# Fitting a nanobody to a phage protein surface

The nanobody in this series covers a mixed surface on its target, a phage family protein. A helix presents leucine, isoleucine and tyrosine among polar and charged neighbours, the loop before it offers a phenylalanine, and a strand and an acidic patch lie alongside.

Target sequence: MSNEKQIEQEIQDKGLNAPRLTPDHIDSKIKAIRYLTGDVAPAFAHEDYFAKEDKGTPCLTICILTLENGFTVTGESACASPENFDKLIGQKIAYENARNKIWQLEGYLLKEKLHQAELDKQF

Starting nanobody: QVQLVESGGGMVQPGGSLRLSCAASGFTISSEWMSWVRRAPGKGPEWVSTIIGGTGLTNYADSVKGRFTISRDNAKNTLYLQMNSLKPEDTALYYCAAVNFETNQLHWGQGTQVTVSS

Computed backbone of the complex, before any changes:
Amino acid sequence: MSNEKQIEQEIQDKGLNAPRLTPDHIDSKIKAIRYLTGDVAPAFAHEDYFAKEDKGTPCLTICILTLENGFTVTGESACASPENFDKLIGQKIAYENARNKIWQLEGYLLKEKLHQAELDKQF
Amino acid sequence: QVQLVESGGGMVQPGGSLRLSCAASGFTISSEWMSWVRRAPGKGPEWVSTIIGGTGLTNYADSVKGRFTISRDNAKNTLYLQMNSLKPEDTALYYCAAVNFETNQLHWGQGTQVTVSS
């Protein structure tokens, strides 16, 4: 993830100008961010599941990204400790996992658009 | 040698404003997760706000949403927290925190005290 800008600069330096996705394009698709953590999950889960406390759910962080078109993607992480600062690390990892799904979705969409455009040009 | 140095704290009356600064050195804040965390007397740490590297998206705790604004100046490698409409319950030691992407190690400064009292 942190290397995306370096990769984009490398592409420009090598003169590779075919249509492609950029980190800025991916980031432009994200409208909103929301987190669910295990310490709030009881509102949405079966009580017996959380009452056992031997589950990993209290250390689970889920990041929900809402895209500009209303579509949502999620990413997950598990923390080693439930302390608040470990939750910052969990939030970051969950975000990166969700954002990677946007790369995949936009990549497929770009390929489909290029494929259709090529078919249209074969008059 | 990662270093985070907070400043800008002080004493202010309810309804007042303060701007906190966090000067970072040893790493570049523009691509990292930068957060403010506060610790009120007798309480554990409370996450306040995050600005996400790359996207610039921000997120806030419900208790501060609409009153606080996180921002950064990438050229100065400095994180800010603009605090408006301050309340006595905002009294706390405020920390700047960074999560190192590659190691997931948490770095923070020594904090700057904010006191809101009449």
């Amino acid at each position: 993830m942190s290397n995306e800008k370096q990769i984009e600069q490398e592409i420009q330096d090598k003169g590779l100008n075919a249509p492609r996705l950029t980190p800025d394009h991916i980031d432009s698709k994200i409208k909103a961010i929301r987190y669910l953590t295990g310490d709030v999950a009881p509102a949405f889960a079966h009580e017996d599941y959380f009452a056992k406390e031997d589950k990993g759910t209290p250390c689970l962080t889920i990041c929900i990204l809402t895209l500009e078109n209303g579509f949502t993607v999620t990413g997950e992480s598990a923390c080693a400790s439930p302390e608040n600062f470990d939750k910052l690390i969990g939030q970051k990892i969950a975000y990166e996992n969700a954002r990677n799904k946007i790369w995949q979705l936009e990549g497929y969409l770009l390929k489909e658009k290029l494929h259709q455009a090529e078919l249209d040009k074969q008059f | 040698q990662v270093q985070l140095v907070e400043s800008g704290g002080g004493m202010v009356q309810p309804g007042g404003s303060l701007r906190l600064s966090c000067a970072a050195s040893g790493f570049t804040i523009s691509s990292e997760w930068m957060s403010w965390v506060r610790r009120a007397p007798g309480k554990g740490p409370e996450w306040v706000s995050t600005i996400i590297g790359g996207t610039g998206l921000t997120n806030y705790a419900d208790s501060v949403k609409g009153r606080f604004t996180i921002s950064r100046d990438n050229a100065k490698n400095t994180l800010y927290l603009q605090m408006n409409s301050l309340k006595p319950e905002d009294t706390a030691l405020y920390y700047c925190a960074a999560v190192n992407f590659e190691t997931n190690q948490l770095h923070w400064g020594q904090g700057t005290q904010v006191t809101v009292s009449s």

All structures and binding effects here are computed, and none is measured. Residues are numbered sequentially along each chain, without an antibody numbering scheme. Each design mutates the template, the best nanobody so far, and its mutations carry forward only if it becomes the new template.

## The CDRs along the helix and strand

The first design combines W33Y in CDR1 with T55I in CDR2. The nanobody's W33 rests against target Y35, Q91, K92 and Y95, while its T55 touches target D27. Predicted binding is reduced, and the model finds no reliable placement for the nanobody. Tyrosine may cover this broad patch less well than tryptophan, though either mutation could be responsible.

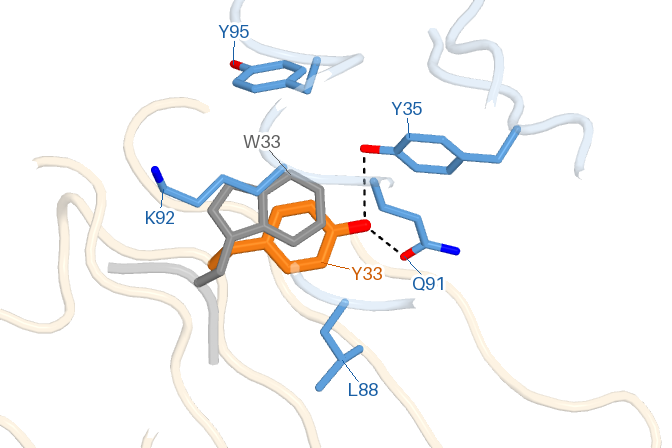
W33Y near target Y35, Q91, K92 and Y95, with the old side chain gray, the new one orange and target residues blue. Each close-up shows one of several predicted models, with close polar atoms joined by dashes; the text goes by what most predictions agree on, which may be fewer bonds.

L57E changes a CDR2 leucine that lies against target I30. The result is a poorer predicted binder with no dependable pose. A likely reason is that glutamate, whose charge is costly to remove from water, makes a poor partner for isoleucine.

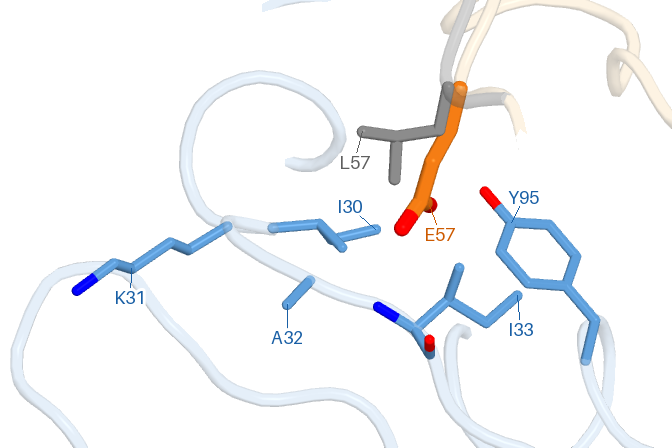
L57E laid onto the template's pose, near target I30, I33 and Y95.

Next come I52W and F101W. The nanobody's I52 contacts target Y95, and its F101, in CDR3, touches target K92 and E96 while making a backbone hydrogen bond to that lysine. This design underperforms in silico. Two tryptophans may be too bulky, but without a trustworthy pose the cause stays open.

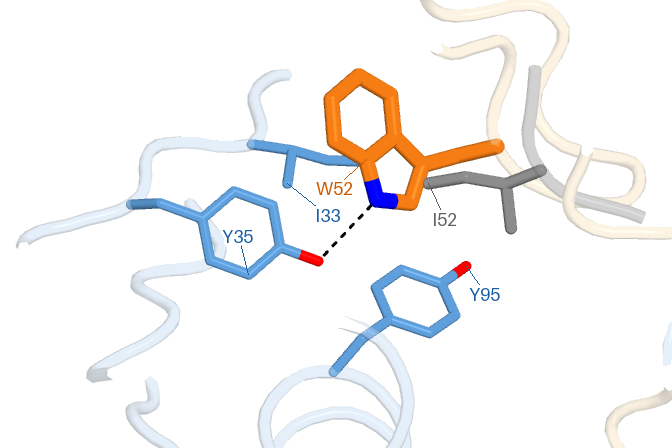
I52W beside target I33, Y35 and Y95.

S35R and V99L both face the helix, where the nanobody's S35 touches target L88 and its V99 meets target L88, I89 and K92. Predicted binding is weaker, and the arrangement of the complex becomes uncertain. A long, charged arginine seems ill suited to a spot against leucine, and the larger residue at 99 could add crowding.

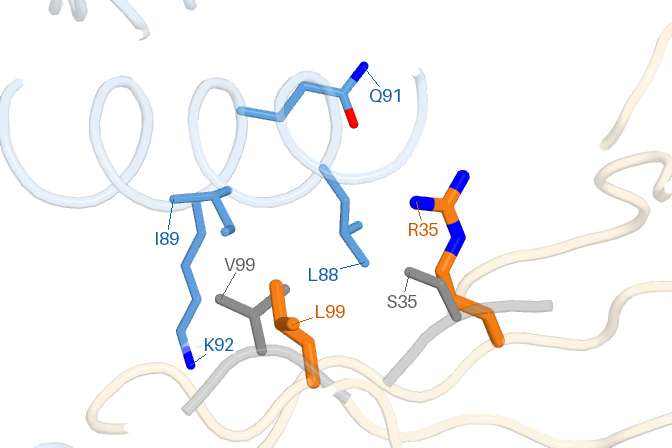
V99L and S35R with target L88, I89, Q91 and K92.

T55P replaces the CDR2 threonine next to target D27. It is expected to reduce affinity, and no convincing pose emerges. Proline restricts the backbone and lacks an amide hydrogen, so it may distort the loop.

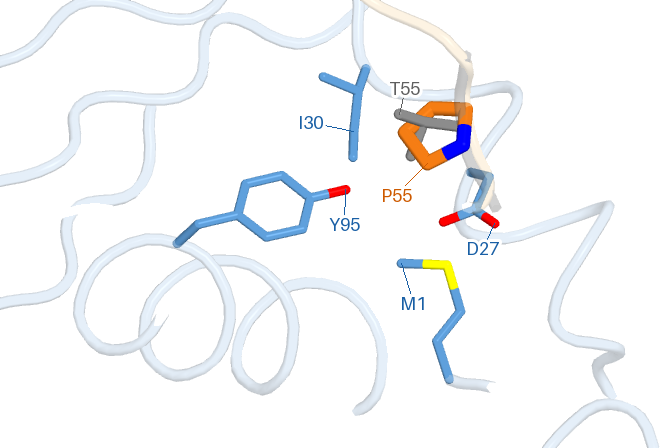
T55P with target D27, I30 and Y95.

## CDR3 and the acidic patch

N100M alters a CDR3 residue that only grazes target K92. Predicted binding is improved, and this design becomes the template. Methionine makes equally little contact with the lysine, so the contacts do not explain the gain.

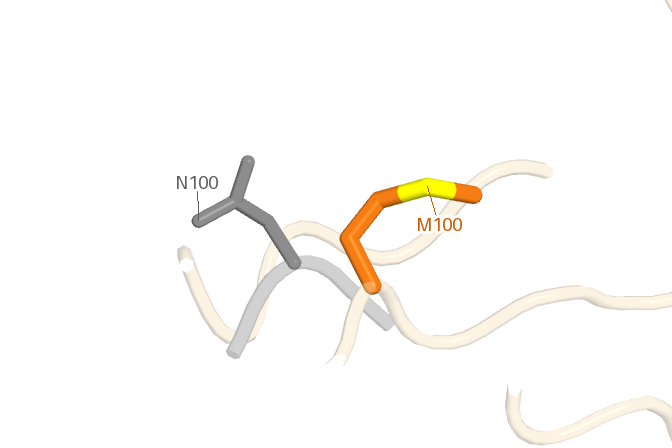
N100M, with no target residue close enough to draw.

The following design pairs T55K with F101G. In the template, T55 touches target D27, while F101 lies against target K92 and Y95 and bonds to the lysine through its backbone. The pair outperforms the template in silico, and both mutations are kept.

The nanobody's K55 now donates a hydrogen bond to the backbone of target D27, and G101 retains its backbone bond without the ring. Elsewhere in CDR3, V99 gains a backbone hydrogen bond to target K92 and N104 reaches target I89. Glycine may let the loop settle closer to the helix, although its effect cannot be separated from that of T55K. The gain comes despite the nanobody's K65 approaching target R34, another positive charge.

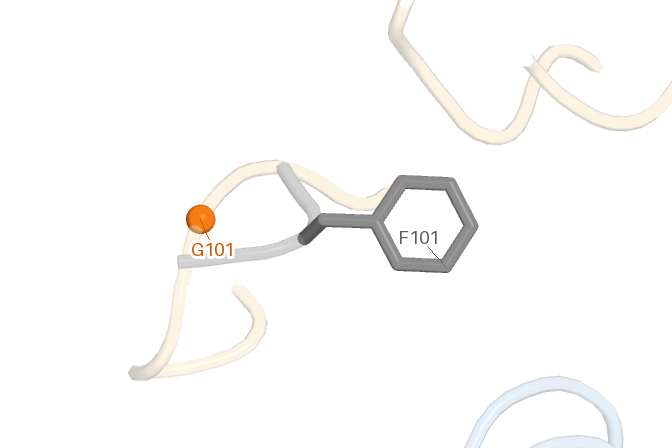
F101G, with the old nanobody laid onto the new pose and no target residue near enough to show.

N104W and L106S change the far end of CDR3. There N104 touches target I89 and hydrogen bonds to target K92, and L106 leans on target F85. Together they make a poorer predicted binder. W104 contacts target K92 and I93 but lacks the hydrogen bond, while S106 bonds to target D86. In the framework, W108 gains contact with target L88, but W47 loses it, and V37 and P45 come away from target F85. The new interactions probably fail to repay this disturbed hydrophobic packing.

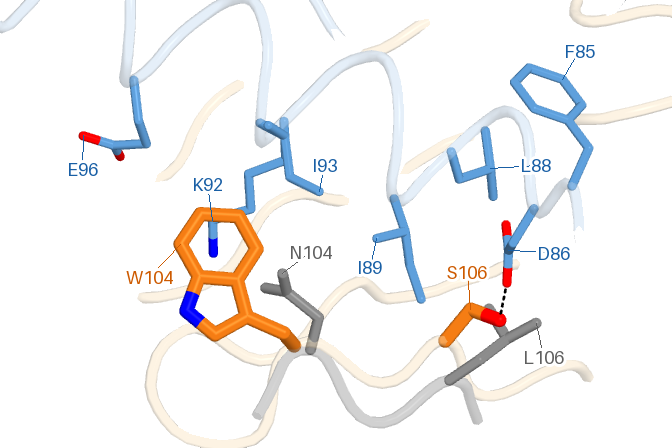
N104W and L106S among target F85, D86, L88, I89, K92 and I93.

K55R arrives with E102H. The template's K55 bonds to the backbone of target D27, and its E102 touches and hydrogen bonds to target S2. Predicted binding is essentially unchanged, so the template stays. R55 forms a salt bridge with target D24 and touches target D27 and S28, whereas H102 has no lasting partner. A gain and a loss may cancel, or both interactions may matter little.

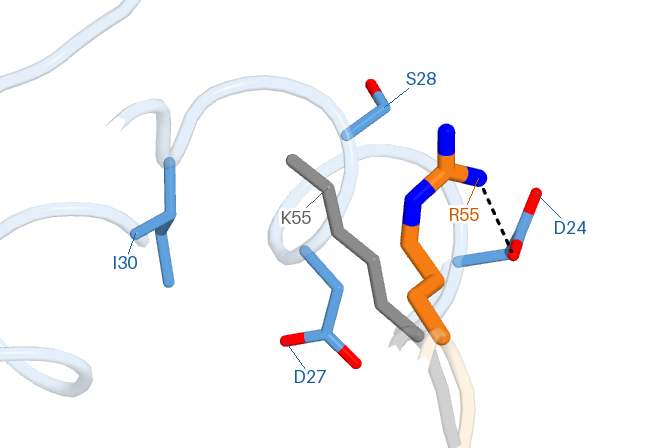
K55R near target D24, D27, S28 and I30.

Another design joins I29V to K55S. The nanobody's I29, in CDR1, makes no consistent target contact, and K55 has its bond to the backbone of target D27. Predicted binding is stronger, and both mutations enter the template. V29 also stays off the target, S55 simply rests against target D27, and the nanobody's N104 adds packing against target K92. A positive charge at 55 thus appears dispensable despite the nearby acid, though the gain could also come from an internal adjustment around V29.

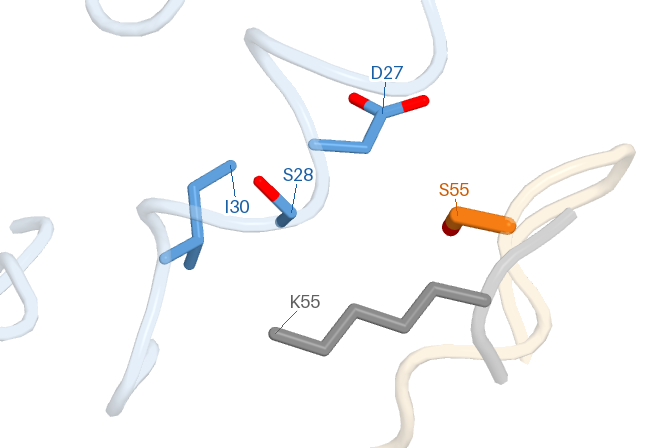
K55S beside target D27, S28 and I30.

## Side chains flanking the helix

W33G and N104M alter two neighbours of target K92. In this template W33 covers target Q91, K92 and Y95, while N104 touches target I89 and K92 and hydrogen bonds to the latter. Predicted binding is sharply reduced, with no reliable pose. Glycine removes the entire aromatic side chain, and methionine cannot reproduce asparagine's polar bond, so both plausibly contribute.

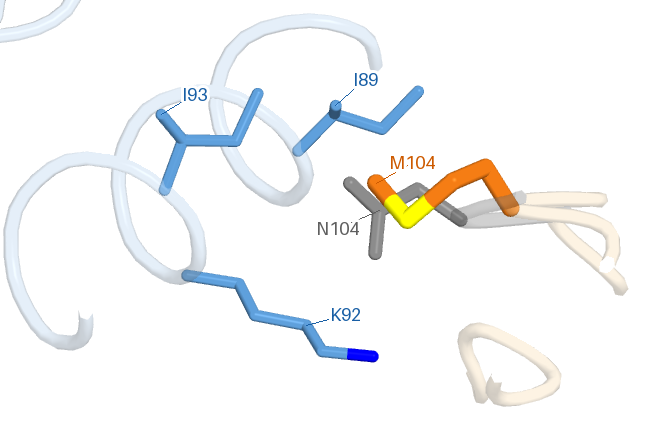
N104M laid onto the template's pose, near target I89, K92 and I93.

I52L and L106E replace the residues that meet target Y95 and F85, respectively. The combination is expected to reduce affinity. L52 still touches the tyrosine, but E106 leaves the phenylalanine for target I89 and sits near the negative charge of target D86. The nanobody's W47 loses target L88, and its V99 loses target I89. Repulsion and poorer packing likely outweigh a new salt bridge between nanobody D62 and target R34.

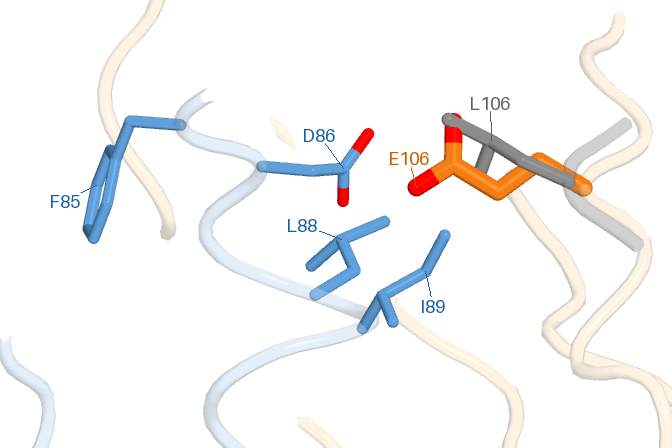
L106E with target F85, D86, L88 and I89.

E102R reverses the charge of a CDR3 residue that has no persistent target contact in the current template. Predicted binding stays about the same, and the mutation is not kept. Arginine finds no stable partner either, which suggests that this position contributes little.

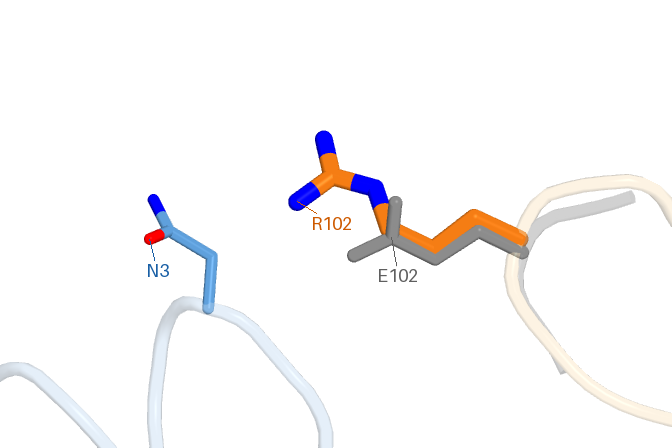
E102R near target N3.

## Around target L88 and K92

S35I enlarges the small CDR1 side chain that touches target L88. This design is a much poorer predicted binder. I35 still contacts the leucine, and the nanobody's W33 now does too, but framework V37 and W47 lose it, and W47 also parts from target Q91. The branched isoleucine seems to act as a wedge, keeping its neighbours off the helix even though its chemistry suits leucine.

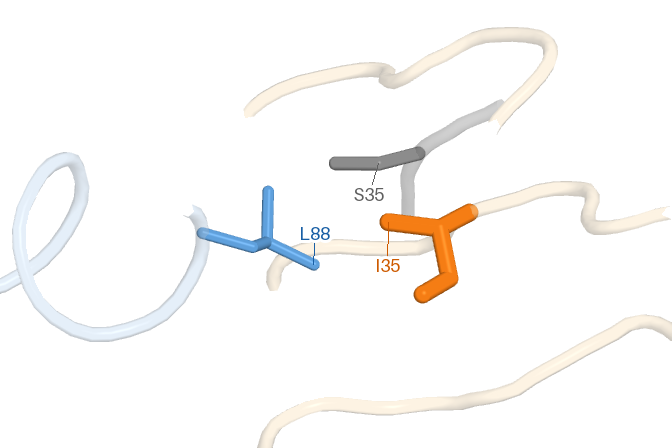
S35I beside target L88.

I52M is combined with N104W. The template's I52 touches target Y95, and its N104 lies against target I89 and K92, hydrogen bonding to the lysine. Predicted binding is far weaker. M52 reaches target I33 as well as Y95, and W104 rests on target K92 and I93, giving up both the hydrogen bond and the contact with target I89. Those losses are a plausible cause, but the methionine may share the blame.

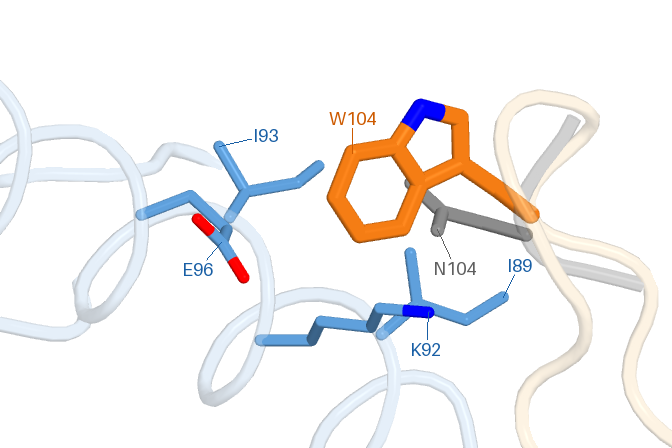
N104W with target I89, K92, I93 and E96.

S35V and A97V place valines near target L88, which the nanobody's S35 contacts and its A97 only brushes. The design underperforms by a wide margin in silico. V35 keeps touching the leucine, while V97 makes no steady contact. Framework P45 gains a backbone hydrogen bond to target N84, but V37 and W47 again lose target L88, and W47 loses target Q91. The resemblance to S35I points to crowding at position 35, without clearing A97V.

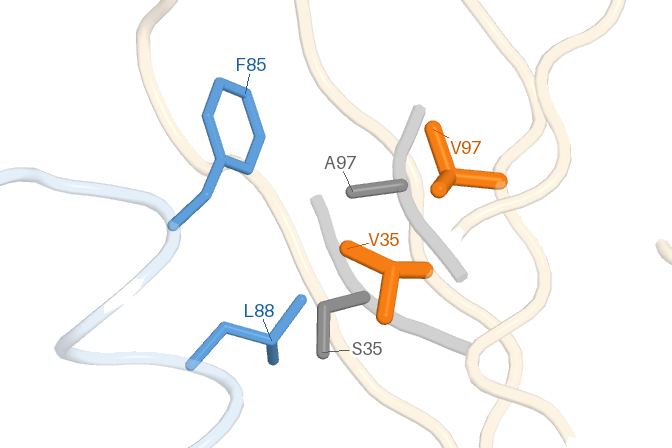
S35V and A97V near target F85 and L88.

S55T and N104Y change the serine beside target D27 and the asparagine that touches target I89 and bonds to target K92. Predicted binding is reduced. T55 keeps the aspartate contact, and the nanobody's W33 picks up target Y35. Y104 spreads over target I89, K92, I93 and E96, with its hydrogen bond going to the glutamate instead of the lysine. Wider contact may not make up for the original bond, though S55T could also carry a cost.

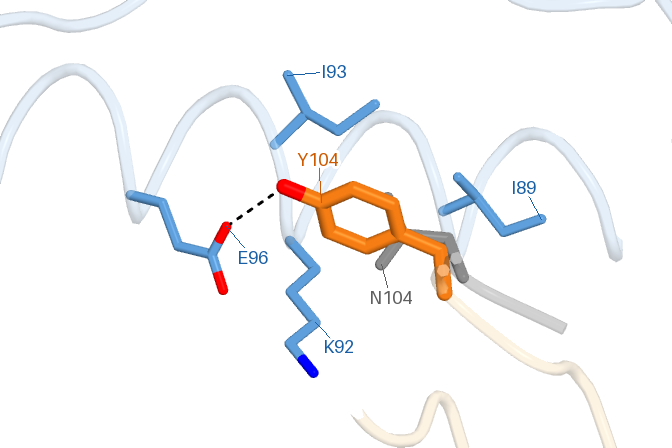
N104Y against target I89, K92, I93 and E96.

## The whole interface

The best design overall carries I29V, T55S, N100M and F101G relative to the start. It is a far better predicted binder than the starting nanobody, and its interface is modelled with moderate confidence.

Final nanobody: QVQLVESGGGMVQPGGSLRLSCAASGFTVSSEWMSWVRRAPGKGPEWVSTIIGGSGLTNYADSVKGRFTISRDNAKNTLYLQMNSLKPEDTALYYCAAVMGETNQLHWGQGTQVTVSS

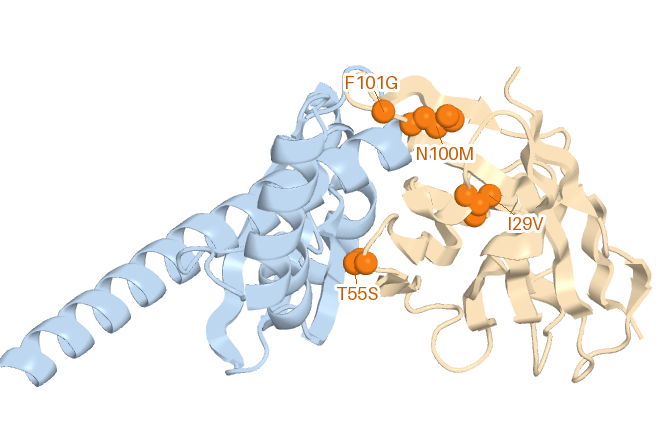
The final complex, with the target pale blue, the nanobody pale orange and side chains that differ from the start as orange spheres.

The predictions favor a hydrophobic cradle for target F85 and L88, built largely from framework. The nanobody's V37, P45, Y95, L106 and W108 surround the phenylalanine, while its V37, W47 and V99 meet the leucine. A small serine at nanobody position 35 appears to leave room for this packing. Further along, the favored choices are a broad aromatic W33 over target Q91, K92 and Y95, an aliphatic I52 against target Y95, and a nonpolar L57 against target I30 and I33.

Around target K92, the models favor hydrogen bonds from CDR3, made by the backbones of V99 and G101 and by a compact, polar N104. Every replacement of that asparagine lowers predicted binding, though each comes with a second mutation. Serine suffices at nanobody position 55, and position 102 tolerates either charge.

The predictions argue against bulk at nanobody position 35, proline at 55 and negative charge at 57. With less certainty, because the mutations come in pairs, they also discourage shrinking W33, enlarging N104 and putting a polar or acidic residue in place of L106.